# A helical minibinder against a Nocardia RICIN domain-containing protein

The binder covers a surface of short strands and loops on a RICIN domain-containing protein from Nocardia, where exposed hydrophobic side chains lie among charged and polar ones. Its second helix runs across this surface, with helices 1 and 5 alongside. All structures and binding effects described here come from computation rather than experiment.

Target sequence: MSAPVQAQPDSTEPGPGLFAVRPLDDLDRVLTVDPASKAAICEPDSDEPDQLIRMRPVRRVYNVLNLRTDQYLGYYSDGRTGWDDQLAEWQVVSVDGFGEGVYTIRVVALDGPSARVLTYLGSGMTGLRPAAAPGDPAYTAQLWKFERETGNRPYSGELDSPTGS

Starting binder, 87 residues: DEEELAERLQAFPGNADPGFFDFRLRLFNRAYERLRDRPDASDEEIRREFERVARELVAEHGGAYEKYVTPELIDVMAAIYIRRVLR

The two are predicted to dock like this:
């Protein structure tokens, strides 16, 4: 929540591990799961494991998992984003000019006008939206601050497991 | 290169079609799942896996995706895997 996260100066990707992932437009919230709908939502900080995201690199892309559910961040053709047992992959691309640890989270198989990225829609909602250009007012809604979890919480013993619970 | 690949993706006429969007995502995700553990697969083996998965998806959905399967799509999707995932 309040602890500063020191990203490595030249890192282009977050790397493996556990993170709190925050929409840049609302840093008082973290990416998590709605237990009823399984939607990808953003909620104010708690110490719950569903607010910790396991970044699992597979070569040059990532599976993005919720620590509590061990489900994958995924997307649907109608633009919804949520957590599900179906495998999904994302490109996580650093963005300069907004401080360290800021990335876009992009669908691998789409580009140009079809490019889609994880987007904070306000009021705790997320969705998949066309990628905005840097000057577009919507641009910062597509930026995500990754803060590495260092193991100071009750779940720290599980942080290095390649298979989450 | 990456810019050329992005331009090829943009050129598909069905990019606004939700069914084409859905098919491309299902195709890529399943092929990725099968190929992630085969880092030594050749470019041709990767392309053939994308073809195989495409045909499986057509069969599983009663042929509804058949109109989306073209050699060009398979080539581009395999190239995305090779350039963005593998190398």
């Amino acid at each position: 929540m309040s602890a500063p996260v020191q990203a490595q100066p030249d890192s282009t990707e977050p790397g493996p591990g556990l993170f709190a992932v925050r929409p840049l437009d609302d840093l008082d919230r973290v990416l998590t799961v709605d237990p009823a709908s399984k939607a990808a939502i953003c909620e104010p900080d708690s110490d719950e494991p569903d607010q910790l995201i396991r970044m699992r690199p597979v070569r040059r892309v990532y599976n993005v998992l919720n620590l509590r559910t061990d489900q994958y961040l995924g997307y649907y053709s109608d633009g919804r984003t949520g957590w599900d047992d179906q495998l999904a992959e994302w490109q996580v691309v650093s963005v300069d000019g907004f401080g360290e640890g800021v990335y876009t989270i992009r669908v691998v198989a789409l580009d140009g006008p079809s490019a889609r990225v994880l987007t904070y829609l306000g009021s705790g909602m997320t969705g998949l939206r066309p990628a905005a250009a840097p000057g577009d007012p919507a641009y910062t809604a597509q930026l995500w601050k990754f803060e590495r979890e260092t193991g100071n919480r009750p779940y720290s013993g599980e942080l290095d497991s390649p298979t989450g619970s | 290169d990456e810019e050329e690949l992005a331009e090829r993706l943009q050129a598909f006429p069905g990019n606004a079609d939700p069914g084409f969007f859905d098919f491309r995502l299902r195709l890529f995700n399943r092929a990725y799942e099968r190929l992630r553990d085969r880092p030594d697969a050749s470019d041709e083996e990767i392309r053939r896996e994308f073809e195989r998965v495409a045909r499986e998806l057509v069969a599983e959905h009663g042929g509804a995706y058949e109109k989306y399967v073209t050699p060009e799509l398979i080539d581009v999707m395999a190239a995305i895997y090779i350039r963005r995932v593998l190398r």

Each step makes one or more swaps in the reference, the best design so far, and is judged against it.

## Helices 2 and 5 around the target's V108–D111 loop

Step 1, F21I, is predicted to bind more tightly and becomes the reference. On helix 2, the phenylalanine lies against target S77, L110 and R116, whereas isoleucine keeps only L110. A compact aliphatic group may suit that leucine better, though the contacts alone do not explain the gain.

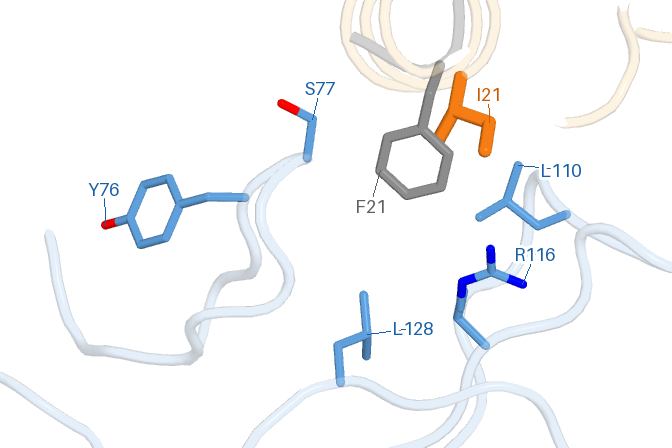
F21I near target S77, L110 and R116, with the old side chain gray, the new one orange and target residues blue. In every panel, a dashed line is a polar contact in that particular model; the description keeps to bonds found in a majority of the models.

Step 2, R84F, is predicted to be very damaging and is dropped. From helix 5, the arginine forms a salt bridge with target D111, hydrogen-bonds to the V108 backbone and rests against Q91. Phenylalanine can make neither polar interaction, and the variant has no reliable docked position. Depriving D111 of its positive partner is a plausible cause.

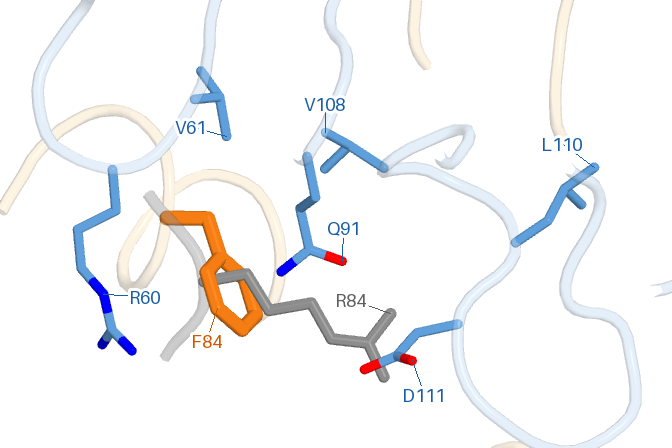
R84F among target Q91, V108 and D111.

Step 3 combines Y32L/R84P and is predicted to bind far more weakly, so the reference stays. The binder's Y32 covers target V58, V61 and E89, and leucine offers less surface. Proline removes R84's salt bridge and tends to disrupt helices. The complex cannot be modelled with confidence, and either swap could be responsible.

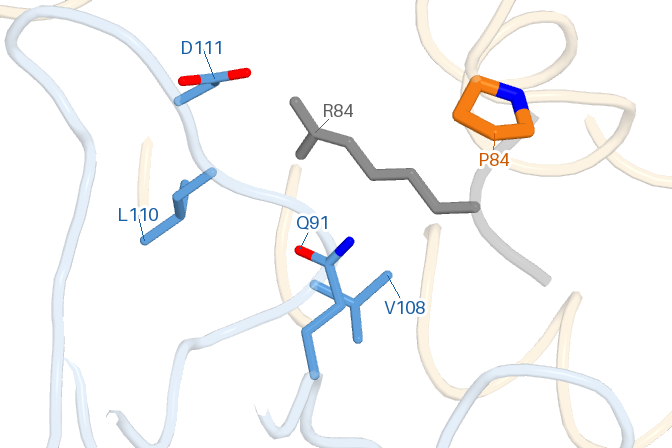
R84P, laid onto the earlier design's pose, near target V108 and D111.

## Helix 2 along the target's V58, L87 and S77

Step 4, R36Y, is predicted to be highly advantageous and is carried forward. Near the end of helix 2, the arginine touches target V58 and L87 and hydrogen-bonds to N63, but sits close to the target's positive R56. Tyrosine keeps both hydrophobic contacts and makes a backbone hydrogen bond with target R59. The gain probably comes from removing charge repulsion while still covering the nonpolar patch.

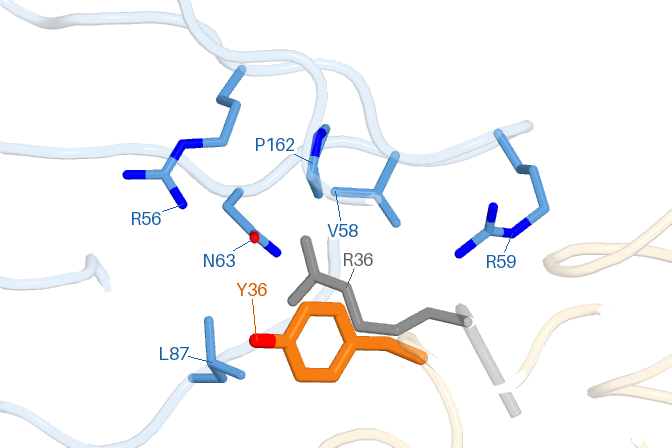
R36Y beside target R56, V58, R59, N63 and L87.

In step 5, D22E is predicted to be tolerated, without a gain, and is not kept. Both acids rest against target S77 from helix 2, so the extra methylene seems to reach nothing new.

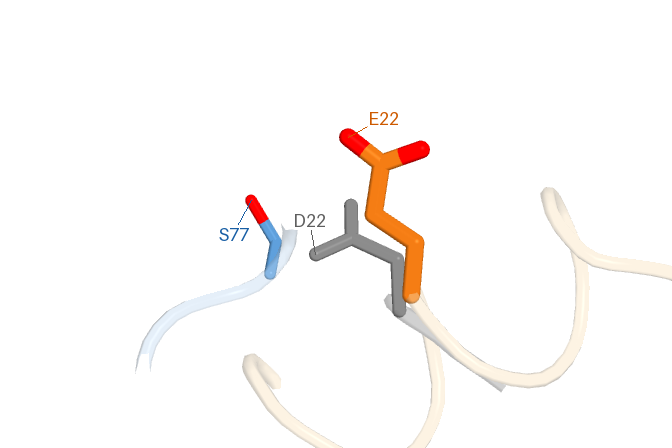
D22E next to target S77.

Step 6, E33L, is predicted to bind much more weakly and is set aside. The glutamate hydrogen-bonds to target Q86 and touches L87, while leucine retains only L87. One helical turn away, the binder's N29 also loses its hydrogen bonds to target Q86, E89 and the L87 backbone. This suggests that a polar side chain at 33 supports hydrogen bonding along this loop in a way leucine cannot.

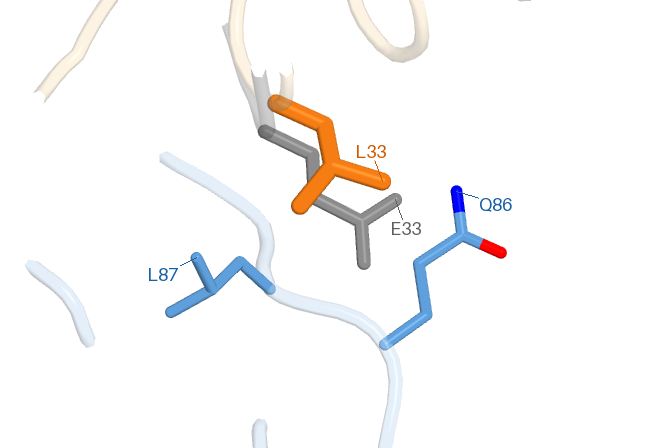
E33L facing target Q86 and L87.

With L25M/N29K, step 7 is predicted to bind more tightly and supplies the new reference. In mid-helix 2, methionine preserves leucine's contacts with target Y75 and L110 but lets go of V107. Lysine gives up asparagine's hydrogen bonds to target Q86, L87 and E89, bonding instead to the Y75 backbone and lying along Y75, Q86 and A88. Both longer, flexible side chains may settle well around Y75, but neither can be credited separately.

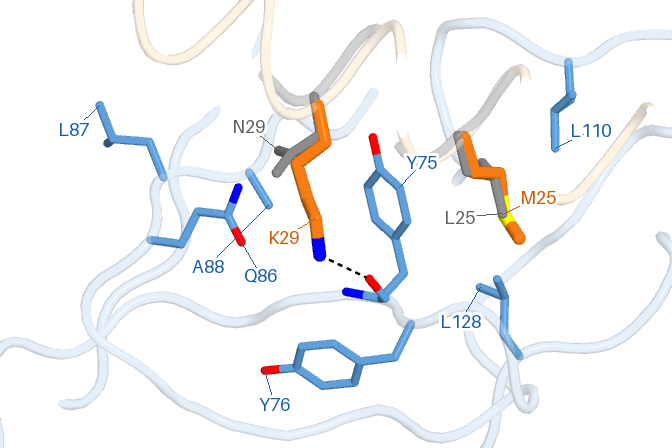
L25M/N29K around target Y75, Q86, A88 and L110.

## Helices 1, 2 and 5 from the target's D111 to Y75

Step 8 brings L9T/M25R/R26P/E33D, which is predicted to be severely damaging and is discarded. No dependable pose emerges. In the reference, binder L9 touches target D111, M25 covers Y75 and L110, R26 hydrogen-bonds to S77, and E33 only grazes Q86 and L87. A charge in methionine's hydrophobic site and a proline within helix 2 are both suspects, although the step isolates neither.

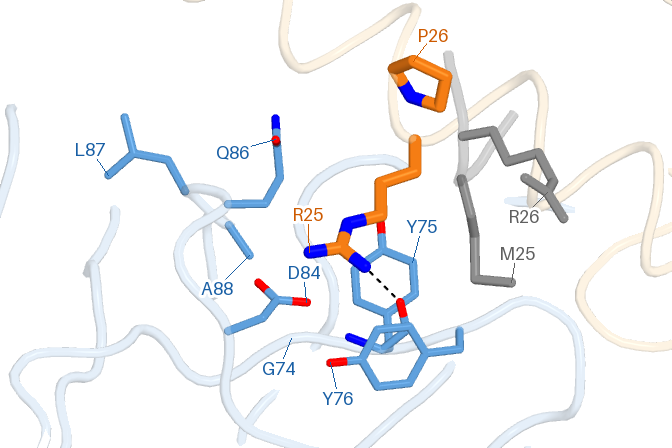
M25R and R26P near target Y75 and Y76.

Step 9, L9R, is predicted to bind more weakly, leaving the reference in place. On helix 1, leucine leans on target D111. Arginine might be expected to pair with that acid, yet here it makes no lasting target contact, and binder I21 loses touch with target S114. One possibility is that the binder's R84 already occupies D111.

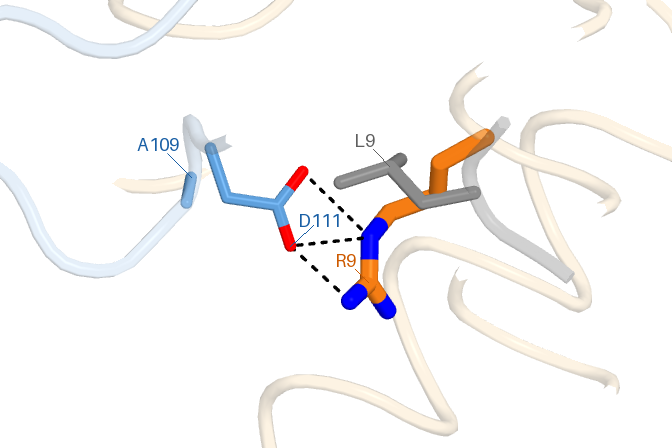
L9R near target A109 and D111.

In step 10, L9Y/F28W/K29E/R83E is predicted to bind far more weakly and is not adopted. Tyrosine 9 gains a hydrogen bond to the target's A109 backbone, and tryptophan 28 keeps phenylalanine's contacts with V108 and A109 while bonding to E89. Binder position 83 stays marginal beside target R60. However, glutamate 29 retains only lysine's packing against target Y75, and binder Y32 loses target V61, N63 and L87. An acid near the target's E89 may be unfavorable, or the larger rings may shift the binder.

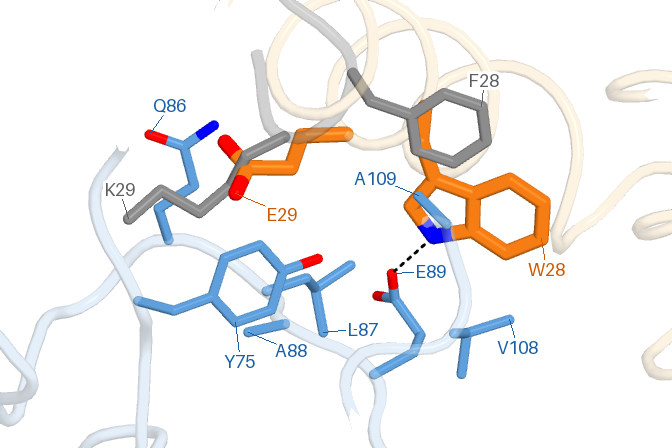
F28W and K29E near target Y75, E89, V108 and A109.

Step 11, Y32F/R84F, is predicted to be damaging and is not retained. Phenylalanine 32 still packs among target V61, L87 and E89 and adds V58, but lacks the hydroxyl for tyrosine's hydrogen bond to N63. Phenylalanine 84 only brushes the target, and the arginine's bonds to D111 and the V108 backbone are gone. Lost polar interactions at either site could account for the decline.

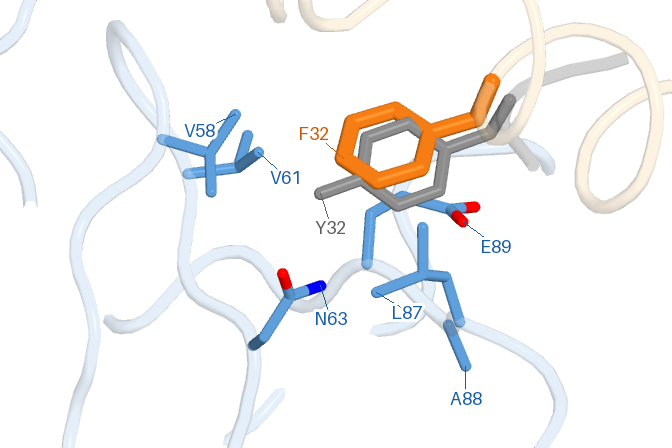
Y32F among target V58, V61, N63, L87 and E89.

For step 12, R26L/K29F/R83G/L86F, the prediction is much weaker binding, and the reference holds. Leucine 26 forfeits the hydrogen bond to target S77. Phenylalanine 29 lies on target Q86, L87 and A88 but abandons Y75, while binder Y32 loses target V61 and A88. On helix 5, glycine 83 remains barely in touch with target R60, and phenylalanine 86 makes a backbone hydrogen bond with R59, which leucine packed against. Lost anchoring at Y75 or a helix loosened by glycine may contribute.

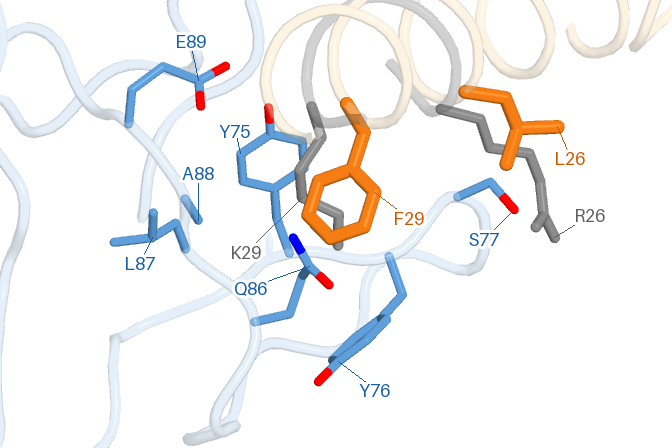
R26L and K29F near target Y75, S77, Q86, L87 and A88.

## The target's P113, S77 and R60

Step 13, Q10A, is predicted to be neutral and is not taken forward. This helix 1 glutamine only skims target G112 and P113, and alanine still skims P113, so there appears to be little to lose.

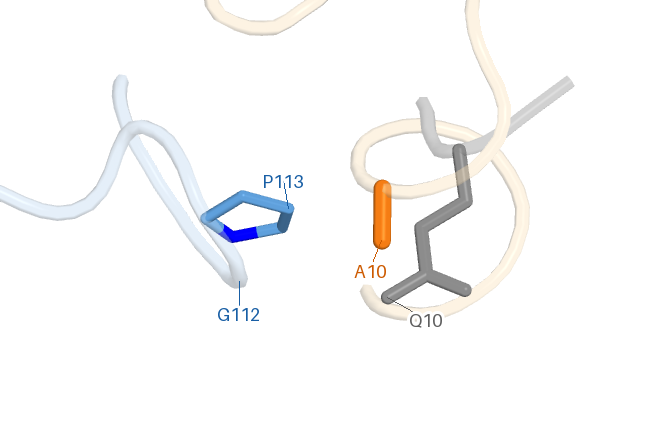
Q10A beside target G112 and P113.

Step 14, R26H, is predicted to bind about as tightly as the reference, which stays. Arginine's hydrogen bond to target S77 gives way to a faint histidine contact, suggesting that this bond contributes little.

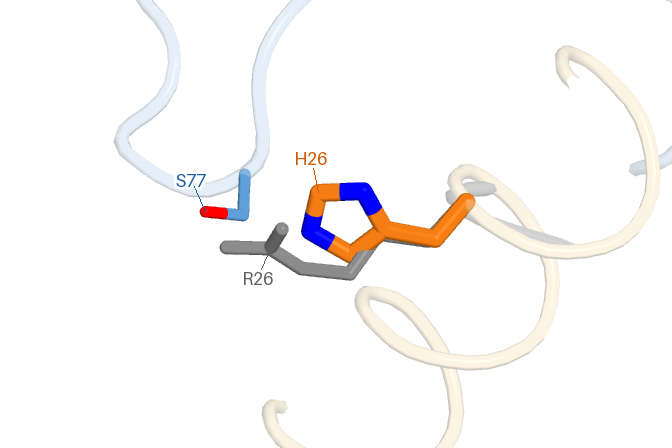
R26H next to target S77.

Step 15, L9R/G14Q/E33Q/R84F, is predicted to bind more tightly and becomes the reference. Where leucine merely touched target D111, arginine 9 now forms a salt bridge with it and hydrogen-bonds to the V108 backbone, the very bonds binder R84 made. Phenylalanine 84 packs against target R60 and V108, with a backbone-to-backbone hydrogen bond to R60. Glutamine 33 turns glutamate's glancing contact into a hydrogen bond with the target's L87 backbone, while loop position 14 still makes no steady contact. Binder E2 also gains a salt bridge with target R60.

L9R and R84F are each predicted to be damaging alone, so their combination suggests a handover in which one arginine vacates D111 and another takes its place. The accompanying swaps prevent a firm assignment of credit.

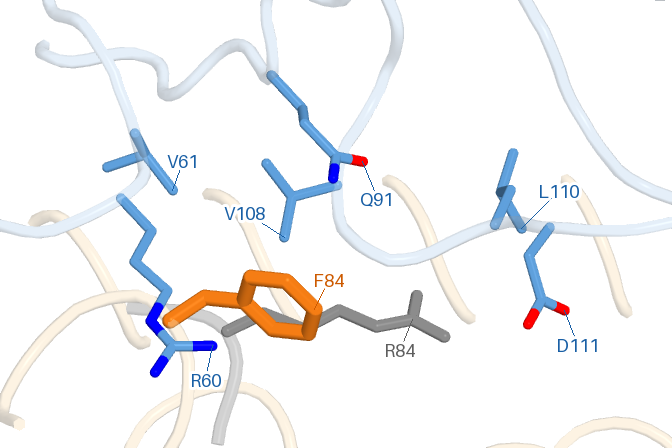
R84F among target R60, V108 and D111.

## The whole interface

The best design is that of step 15, carrying L9R/G14Q/F21I/L25M/N29K/E33Q/R36Y/R84F. Its interface is modelled with confidence, and it is predicted to bind far more tightly than the starting binder.

Final sequence: DEEELAERRQAFPQNADPGFIDFRMRLFKRAYQRLYDRPDASDEEIRREFERVARELVAEHGGAYEKYVTPELIDVMAAIYIRFVLR

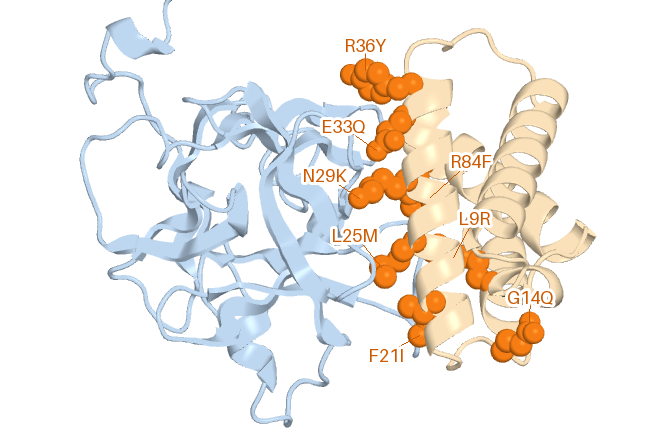
The final complex, with the target pale blue, the binder pale orange and side chains that differ from the start as orange spheres.

The predictions favor a helix 2 that covers the target's exposed hydrophobic residues. Binder I21 and M25 meet target L110, with M25 also on Y75, and binder F28 lies over V108 and A109. Tyrosines at 32 and 36 combine packing around target L87 with hydrogen bonds to N63. Lysine at 29 reaches the target's Y75 backbone, and position 33 does best with a polar side chain such as glutamine.

The predictions also favor a single arginine serving target D111 and the V108 backbone, from binder position 84 or, with phenylalanine there, from position 9. Positions 10, 22 and 26 tolerate the individual swaps tried. They disfavor leaving D111 without a positive partner, placing arginine at 36 beside target R56, and putting leucine at 33. Helical prolines and glutamate or phenylalanine at 29 also call for caution, although these appear only alongside other swaps.